The surface covered by this nanobody had two parts. Strands and a short loop of the target, a DUF433 domain-containing protein from Cyanobacteriota, offered hydrophobic side chains and exposed backbone, while the neighbouring helices presented tyrosines, glutamines and arginines. All structures and binding effects described here were computed, and none was measured.

Target sequence: MSQIEIHSITLPLKVDEAGGIRVGQTRVTLDSLLVAYQSGSTPEEIAVQYPTLTLAEIYAGITYYLTHPQQVEEYLDQRRHQAEHRRQQIARDNNLVGLRQRLLDRRQS

Starting binder: EVQLLESGGGLVQPGGSLRLSCAASGFDLNKYLLSWVRQAPGKGPEWVSGILVLLDFTSYADSVKGRFTISRDNSKNTLYLQMNSLRAEDTAVYYCARQEQDGDTDEPHFDYRGQGTLVTVSS

The two are predicted to dock like this:
Amino acid sequence: MSQIEIHSITLPLKVDEAGGIRVGQTRVTLDSLLVAYQSGSTPEEIAVQYPTLTLAEIYAGITYYLTHPQQVEEYLDQRRHQAEHRRQQIARDNNLVGLRQRLLDRRQS
Amino acid sequence: EVQLLESGGGLVQPGGSLRLSCAASGFDLNKYLLSWVRQAPGKGPEWVSGILVLLDFTSYADSVKGRFTISRDNSKNTLYLQMNSLRAEDTAVYYCARQEQDGDTDEPHFDYRGQGTLVTVSS
Repeated sequence: MSQIEIHSITLPLKVDEAGGIRVGQTRVTLDSLLVAYQSGSTPEEIAVQYPTLTLAEIYAGITYYLTHPQQVEEYLDQRRHQAEHRRQQIARDNNLVGLRQRLLDRRQS
Repeated sequence: EVQLLESGGGLVQPGGSLRLSCAASGFDLNKYLLSWVRQAPGKGPEWVSGILVLLDFTSYADSVKGRFTISRDNSKNTLYLQMNSLRAEDTAVYYCARQEQDGDTDEPHFDYRGQGTLVTVSS
């Protein structure tokens, strides 16, 4: 019996310079794709929502998540925590920067 | 404390190769996007390559694609940039940078970077 040869597929996922994983040659992130999927959208419904994505790219992103669920969930959690930490720090720093700057200016004057 | 220390720069002839290292301390590489950024004399910074260590996803600027390879060694907490087929226009100070991103911007925001290592490509 001849052996079926299975070729590898290059995932259409690349990290961009802004820190998101982009799908295909688009600006759609894996994060946005997976939020839609986790909210109950089918791949076909996602293709309507994100018309720059092909169905193959959508299925590839979902397949990657389903085969690496712990790592992808950790990635998504890191993205959310880092974004929330920055918002909280910016808000705190804006309040403290005003006070801190006035205190620093008095010390140096 | 977060520290990034680049090394491996130097003078090399066109067509040559160098390997840059970035020793990281004070954080887990798996929790961040790490990038190489370069700045040529008199020019603004240019993003070169990035790696999302957790998922092992890499990306390259078009100007270096096929010539440069980003990698890491988690046991040494170290990031690498293998630079092959070097050209005069690759002359720059190369920085290793860590990125923390809020989800609301498309622009890279590096929160830490090292002192840089000078790469000079000249005959």

Numbering runs sequentially along each chain and follows no antibody scheme. At the start, the binder's CDR2 laid L52, L54, L55 and F57 across a patch that included target V15, I21, Y64 and Y75, while CDR3 reached target E17, Q82 and R86. Each trial mutated the running best, initially the starting binder, and only improvements were carried forward.

Trial 1 combined F to L at position 57, Q to L at position 101 and D to G at position 102, which our model estimated boosted binding. In CDR3, L101 packed against target Y75 and R79, with backbone hydrogen bonds to R79 and Q82, where glutamine had only grazed the surface. Position 102 gave up its packing on target R86, and position 57 kept only target I21. All three mutations were carried forward, though none could be credited alone.

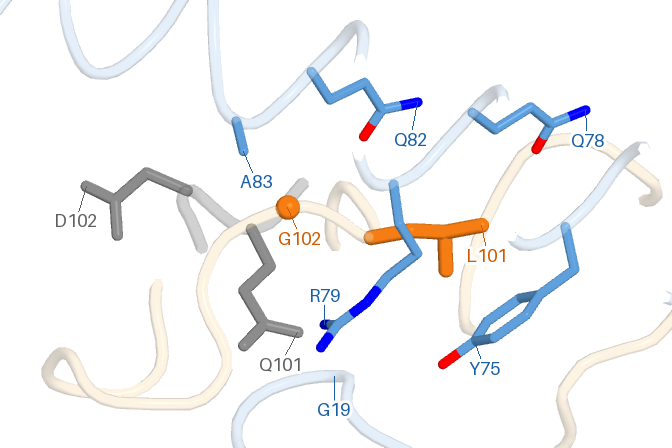
Q to L at position 101 and D to G at position 102 near target Y75, R79 and Q82, with the old binder overlaid on the new pose (old side chains gray, new orange, target blue). Only one of the repeated predictions is pictured each time, with dashes for its possible hydrogen bonds; the text counts only contacts that most of the models share.

Trial 2, carrying L to I at position 101, matched the running best in predicted binding. Isoleucine still lay against target Y75 and R79. Its backbone hydrogen bonds were lost, but binder G102 gained one to target R79, perhaps compensating.

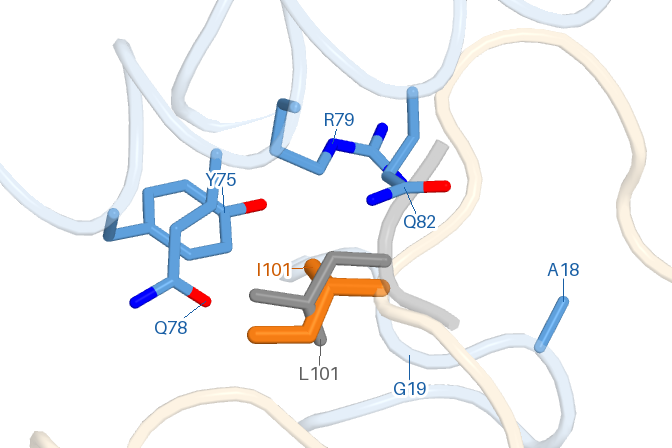
L to I at position 101, beside target Y75 and R79.

Trial 3 assessed N in the same place: with L to N at position 101, computed binding was on par with the running best. Asparagine contacted target G19 and R79, and binder G102 bonded to the backbone of target A18. Leucine's contact with target Y75 therefore seemed replaceable.

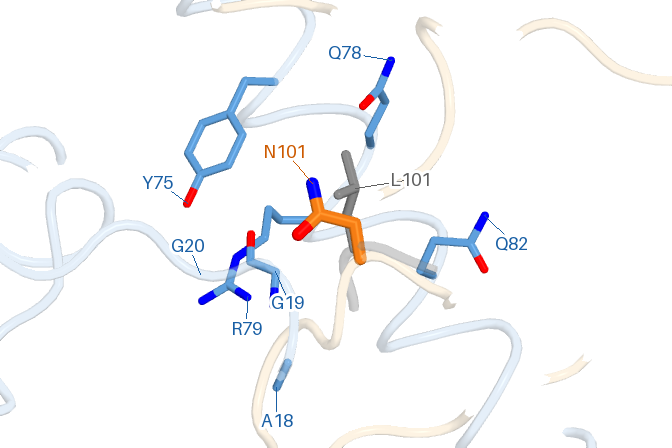
L to N at position 101, beside target G19 and R79.

In trial 4, our model estimated that G to R at position 103 left binding about unchanged. Glycine had skimmed target A18 and R79, whereas arginine sat near the like charge of target R86. Binder L101 lost contacts while L52 gained target V15, so the effects may have balanced.

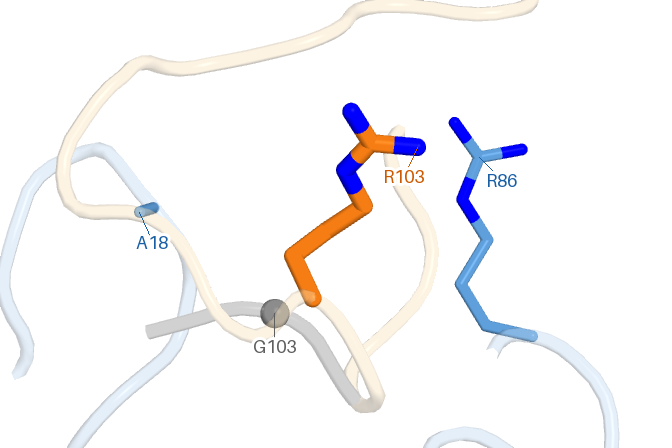
G to R at position 103, with target A18 and R86.

Trial 5 carried S to W at position 59, L to Q at position 101 and G to W at position 102, and fell far short of the running best in predicted binding. The variant could not be placed reliably. Binder S59 had hydrogen-bonded to the backbone of target V15, and tryptophans replacing small residues may have crowded the interface, but no single mutation could be blamed.

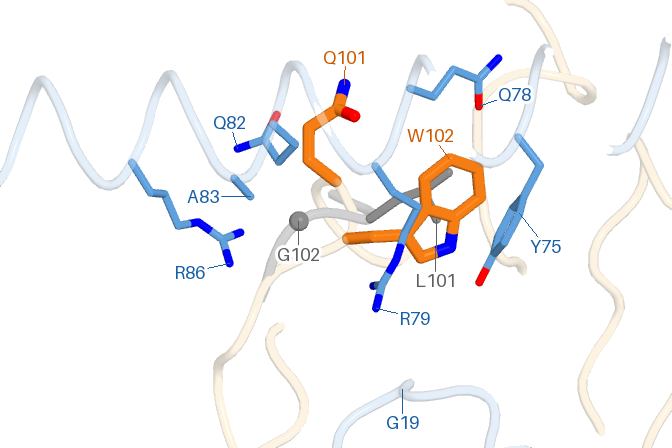
L to Q at position 101 and G to W at position 102, with target Y75, R79 and Q82.

Trial 6 assessed S to K at position 59, and modelled binding was weaker than that of the running best. Lysine still touched target V15 but lost serine's hydrogen bond to its backbone. A short hydroxyl side chain probably suited this exposed strand better than a long, charged one.

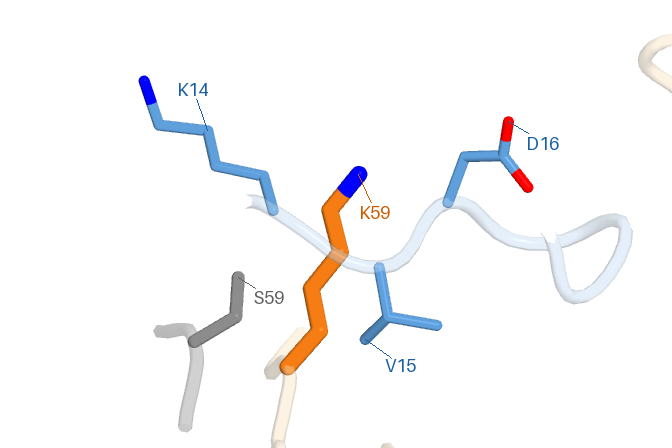
S to K at position 59, beside target K14, V15 and D16.

In trial 7, L to P at position 101 was estimated to make little difference to binding. Proline gave up leucine's packing and hydrogen bonds, while the backbone of binder G102 bonded to target G19 and R79. Again the loop appeared to compensate through its backbone.

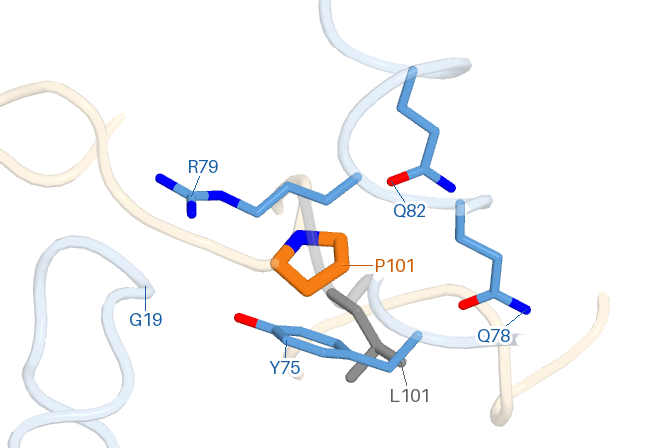
L to P at position 101, near target G19, Y75 and R79.

Trial 8 brought together L to Y at position 55, G to T at position 102 and G to L at position 103, and was predicted to underperform the running best by a wide margin. No dependable binding arrangement emerged. Binder L55 had nestled against target Q71, V72 and Y75, where tyrosine may have been too large, although the CDR3 mutations could also have contributed.

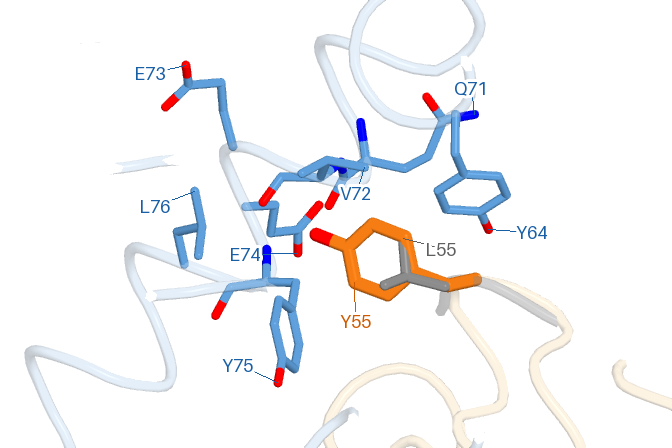
L to Y at position 55, overlaid on the earlier design's pose, with target Q71, V72 and Y75.

For trial 9, the variant with P introduced into CDR2, L to P at position 52, had far weaker computed binding than the running best. Leucine had bridged target I21 on a strand and Y75 on a helix. Proline plausibly removed that bridge and distorted the loop, though the variant's placement was uncertain.

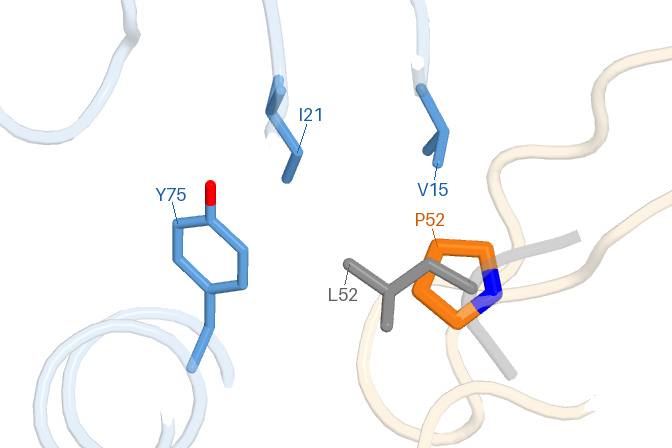
L to P at position 52, with target V15, I21 and Y75.

In trial 10, our model estimated that D to Y at position 104 did not appreciably change binding. Aspartate had made no lasting contact, and tyrosine rested on target A83. An added contact at this spot apparently offered little.

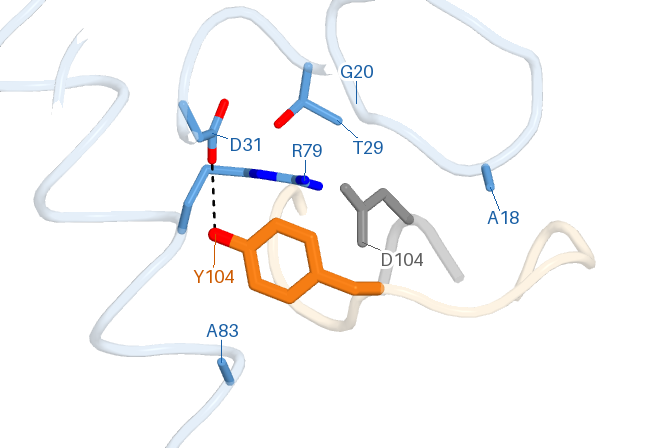
D to Y at position 104, near target R79 and A83.

Trial 11, carrying L to W at position 55, underperformed the running best in predicted binding. Leucine had fitted against target Q71, V72 and Y75, with a backbone hydrogen bond to Y64, whereas the tryptophan variant had no trustworthy placement. In keeping with trial 8, the site seemed to lack room for an aromatic ring.

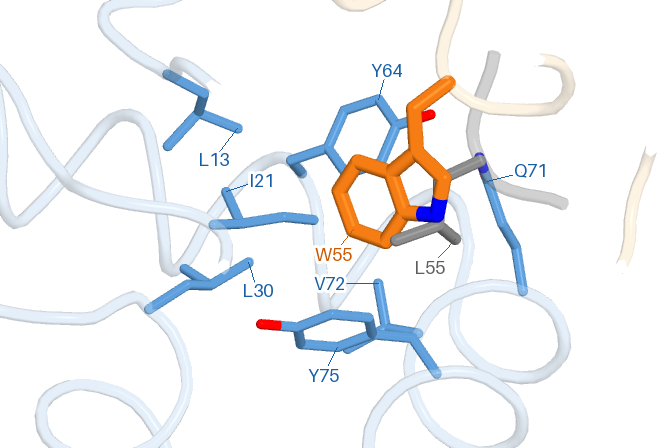
L to W at position 55, with target Y64, V72 and Y75.

Trial 12 assessed G to T at position 102 alone, and modelled binding was level with the running best. Like glycine, threonine only brushed the target helix around R79 and Q82. This mutation by itself was thus unlikely to explain trial 8.

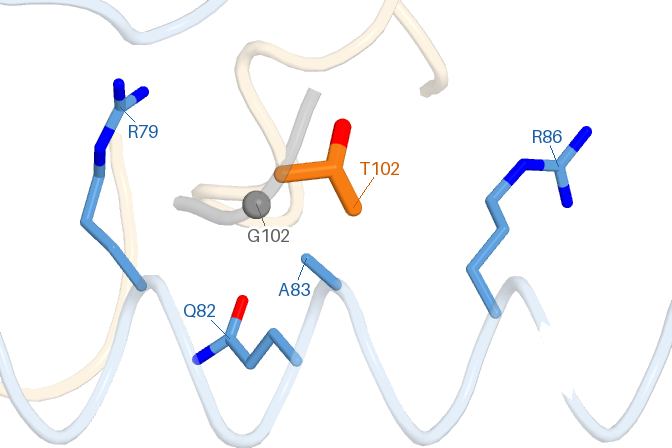
G to T at position 102, near target R79, Q82 and R86.

In trial 13, our model estimated that L to W at position 33 diminished binding. This CDR1 residue kept its contact with target V15, added G19 and hydrogen-bonded to the backbone of E17. These richer contacts did not explain the loss.

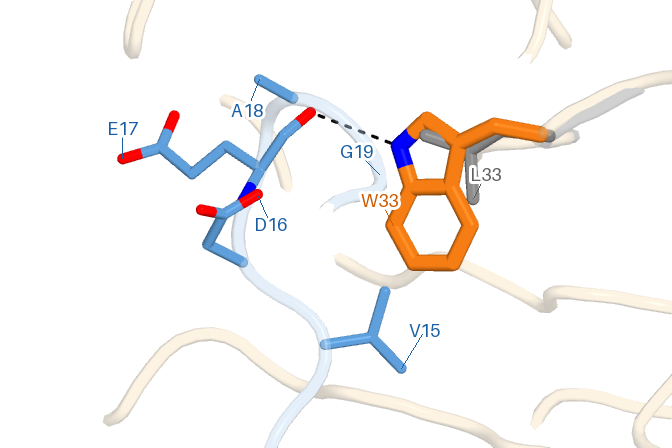
L to W at position 33 beside target V15, E17 and G19, with the old binder overlaid on the new pose.

Trial 14, carrying Q to T at position 99, outperformed the running best in predicted binding. Glutamine had hardly engaged the target loop from E17 to G19, whereas threonine packed against A18. Binder L33 also gained target E17 and G19, and binder L52 gained target V15. The shorter, branched side chain may have let the loop settle closer. T99 was carried forward.

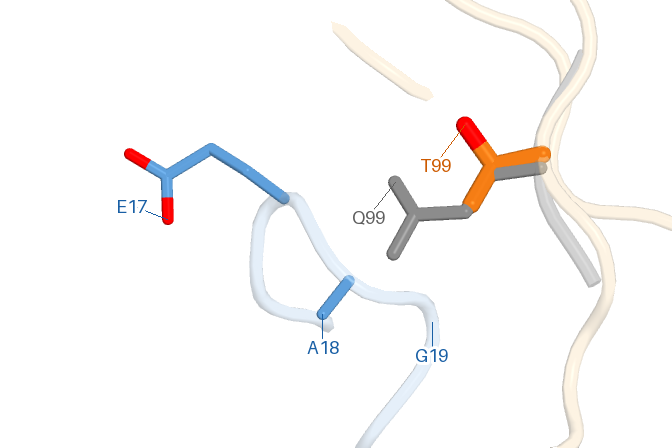
Q to T at position 99, beside target E17, A18 and G19.

Trial 15 assessed the reversal L to F at position 57, and computed binding was on par with the running best. Phenylalanine reached beyond target I21 to L13, V15 and Y64, but binder L55 lost its backbone hydrogen bond to target Y64. Either hydrophobic residue seemed adequate, suggesting that the gain in trial 1 came from CDR3.

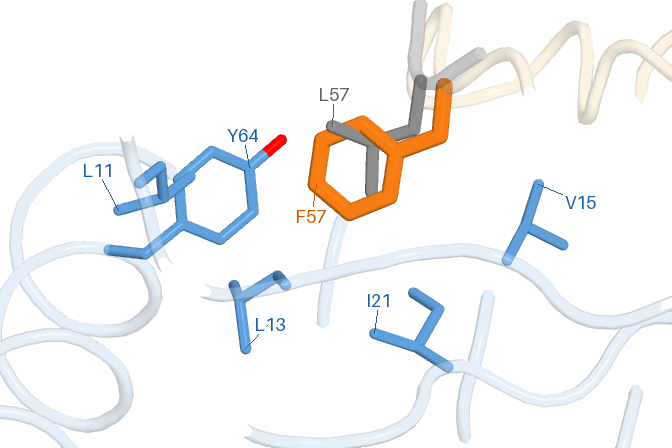
L to F at position 57, among target L13, V15, I21 and Y64.

In trial 16, G to R at position 102 was estimated to boost binding. Where glycine had made only glancing contact, arginine lay against target Q82 and R86. Binder G103 gained a backbone-to-backbone hydrogen bond with target R79, and binder D104 met target A83. These gains apparently outweighed both the like charge of target R86 and the loss of backbone hydrogen bonds from binder L55 and L101. R102 joined the running best.

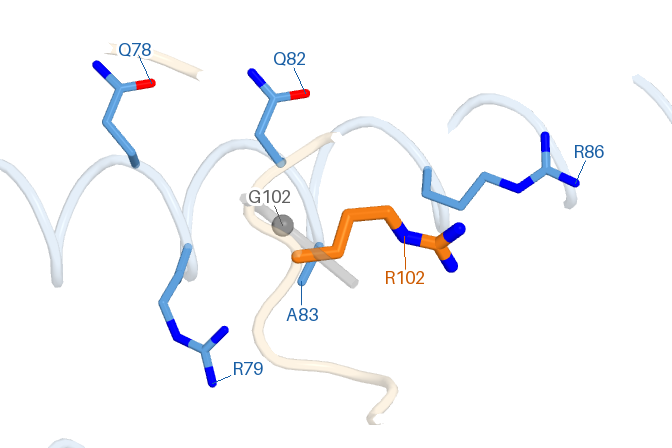
G to R at position 102, beside target Q82 and R86.

Trial 17, carrying L to Y at position 101, fell far below the running best in predicted binding. Leucine had sat against target G19 and Y75, but tyrosine contacted Q82 instead, and binder R102 lost its packing on the helix. A position that had tolerated smaller residues before R102 arrived seemed unable to house a ring without displacing that neighbour.

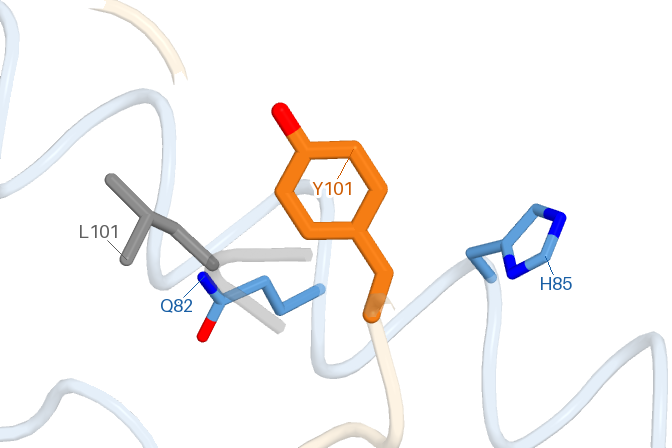
L to Y at position 101 near target Q82 and H85, with the old binder overlaid on the new pose.

Trial 18 assessed L to Y at position 52, and modelled binding was much weaker than that of the running best. Leucine had filled the space among target V15, I21 and Y75, and with tyrosine no reliable complex was obtained. Together with the proline result, this suggested a need for leucine's particular size and shape.

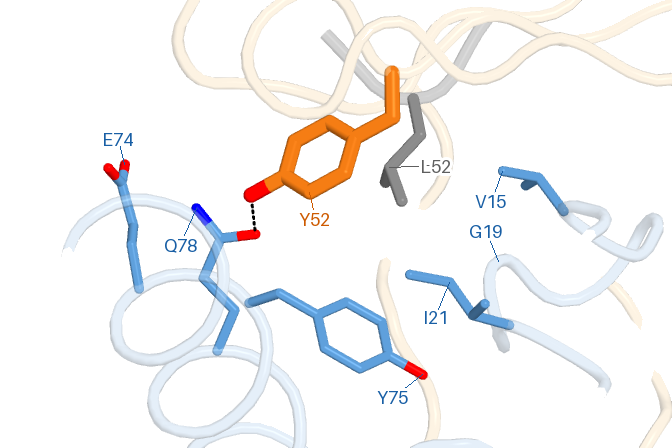
L to Y at position 52, with target V15, I21 and Y75.

In trial 19, our model estimated that G to P at position 103 reduced binding. Proline touched target R79 and A83 but lost glycine's backbone hydrogen bond to R79, while binder R102 and D104 parted from target Q82 and A83, respectively. Since arginine had been tolerated here earlier, proline's rigidity or missing amide hydrogen was a likelier cause than size.

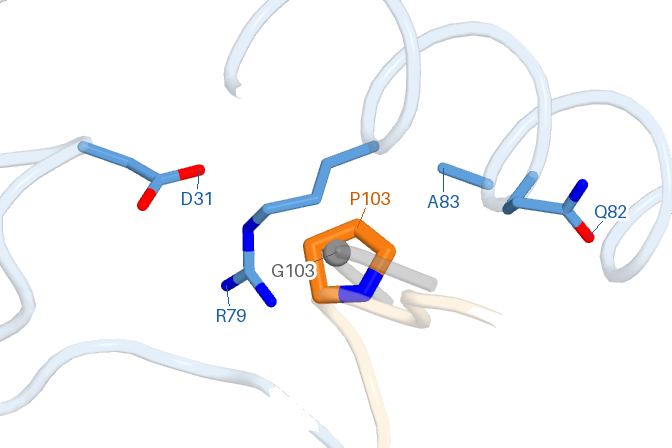
G to P at position 103, beside target R79 and A83.

The best design overall came from trial 16, with predicted binding far better than that of the start and an interface modelled with moderate confidence. It carried F to L at position 57, Q to T at position 99, Q to L at position 101 and D to R at position 102.

Final binder: EVQLLESGGGLVQPGGSLRLSCAASGFDLNKYLLSWVRQAPGKGPEWVSGILVLLDLTSYADSVKGRFTISRDNSKNTLYLQMNSLRAEDTAVYYCARTELRGDTDEPHFDYRGQGTLVTVSS

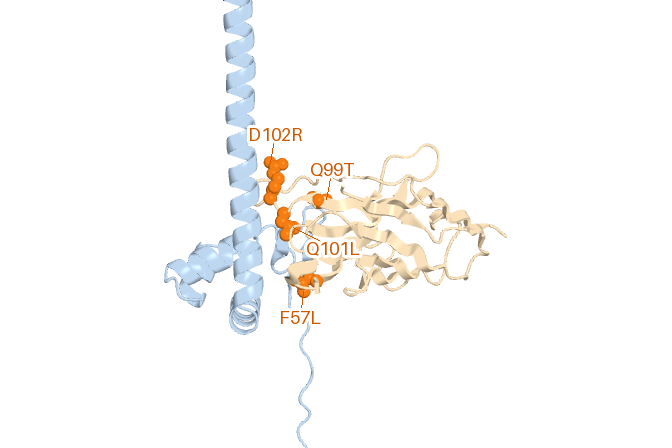
The whole final complex, with the target pale blue, the binder pale orange and side chains that differ from the start as orange spheres.

For this target, the predictions favored a hydrophobic CDR2, with leucine at position 52 against target V15, I21 and Y75, leucine at 55 against the helix, and leucine or phenylalanine at 57. They favored serine at 59 to bond with the strand backbone, and compact threonine at 99, alongside leucine at 33, against the target loop. Further along CDR3, they favored a modestly sized residue at 101, arginine at 102 lying along target Q82 and R86, and a backbone free to hydrogen-bond at 103. They argued against large aromatic residues at binder positions 33, 52, 55 and 101, proline at 52 and 103, and lysine at 59.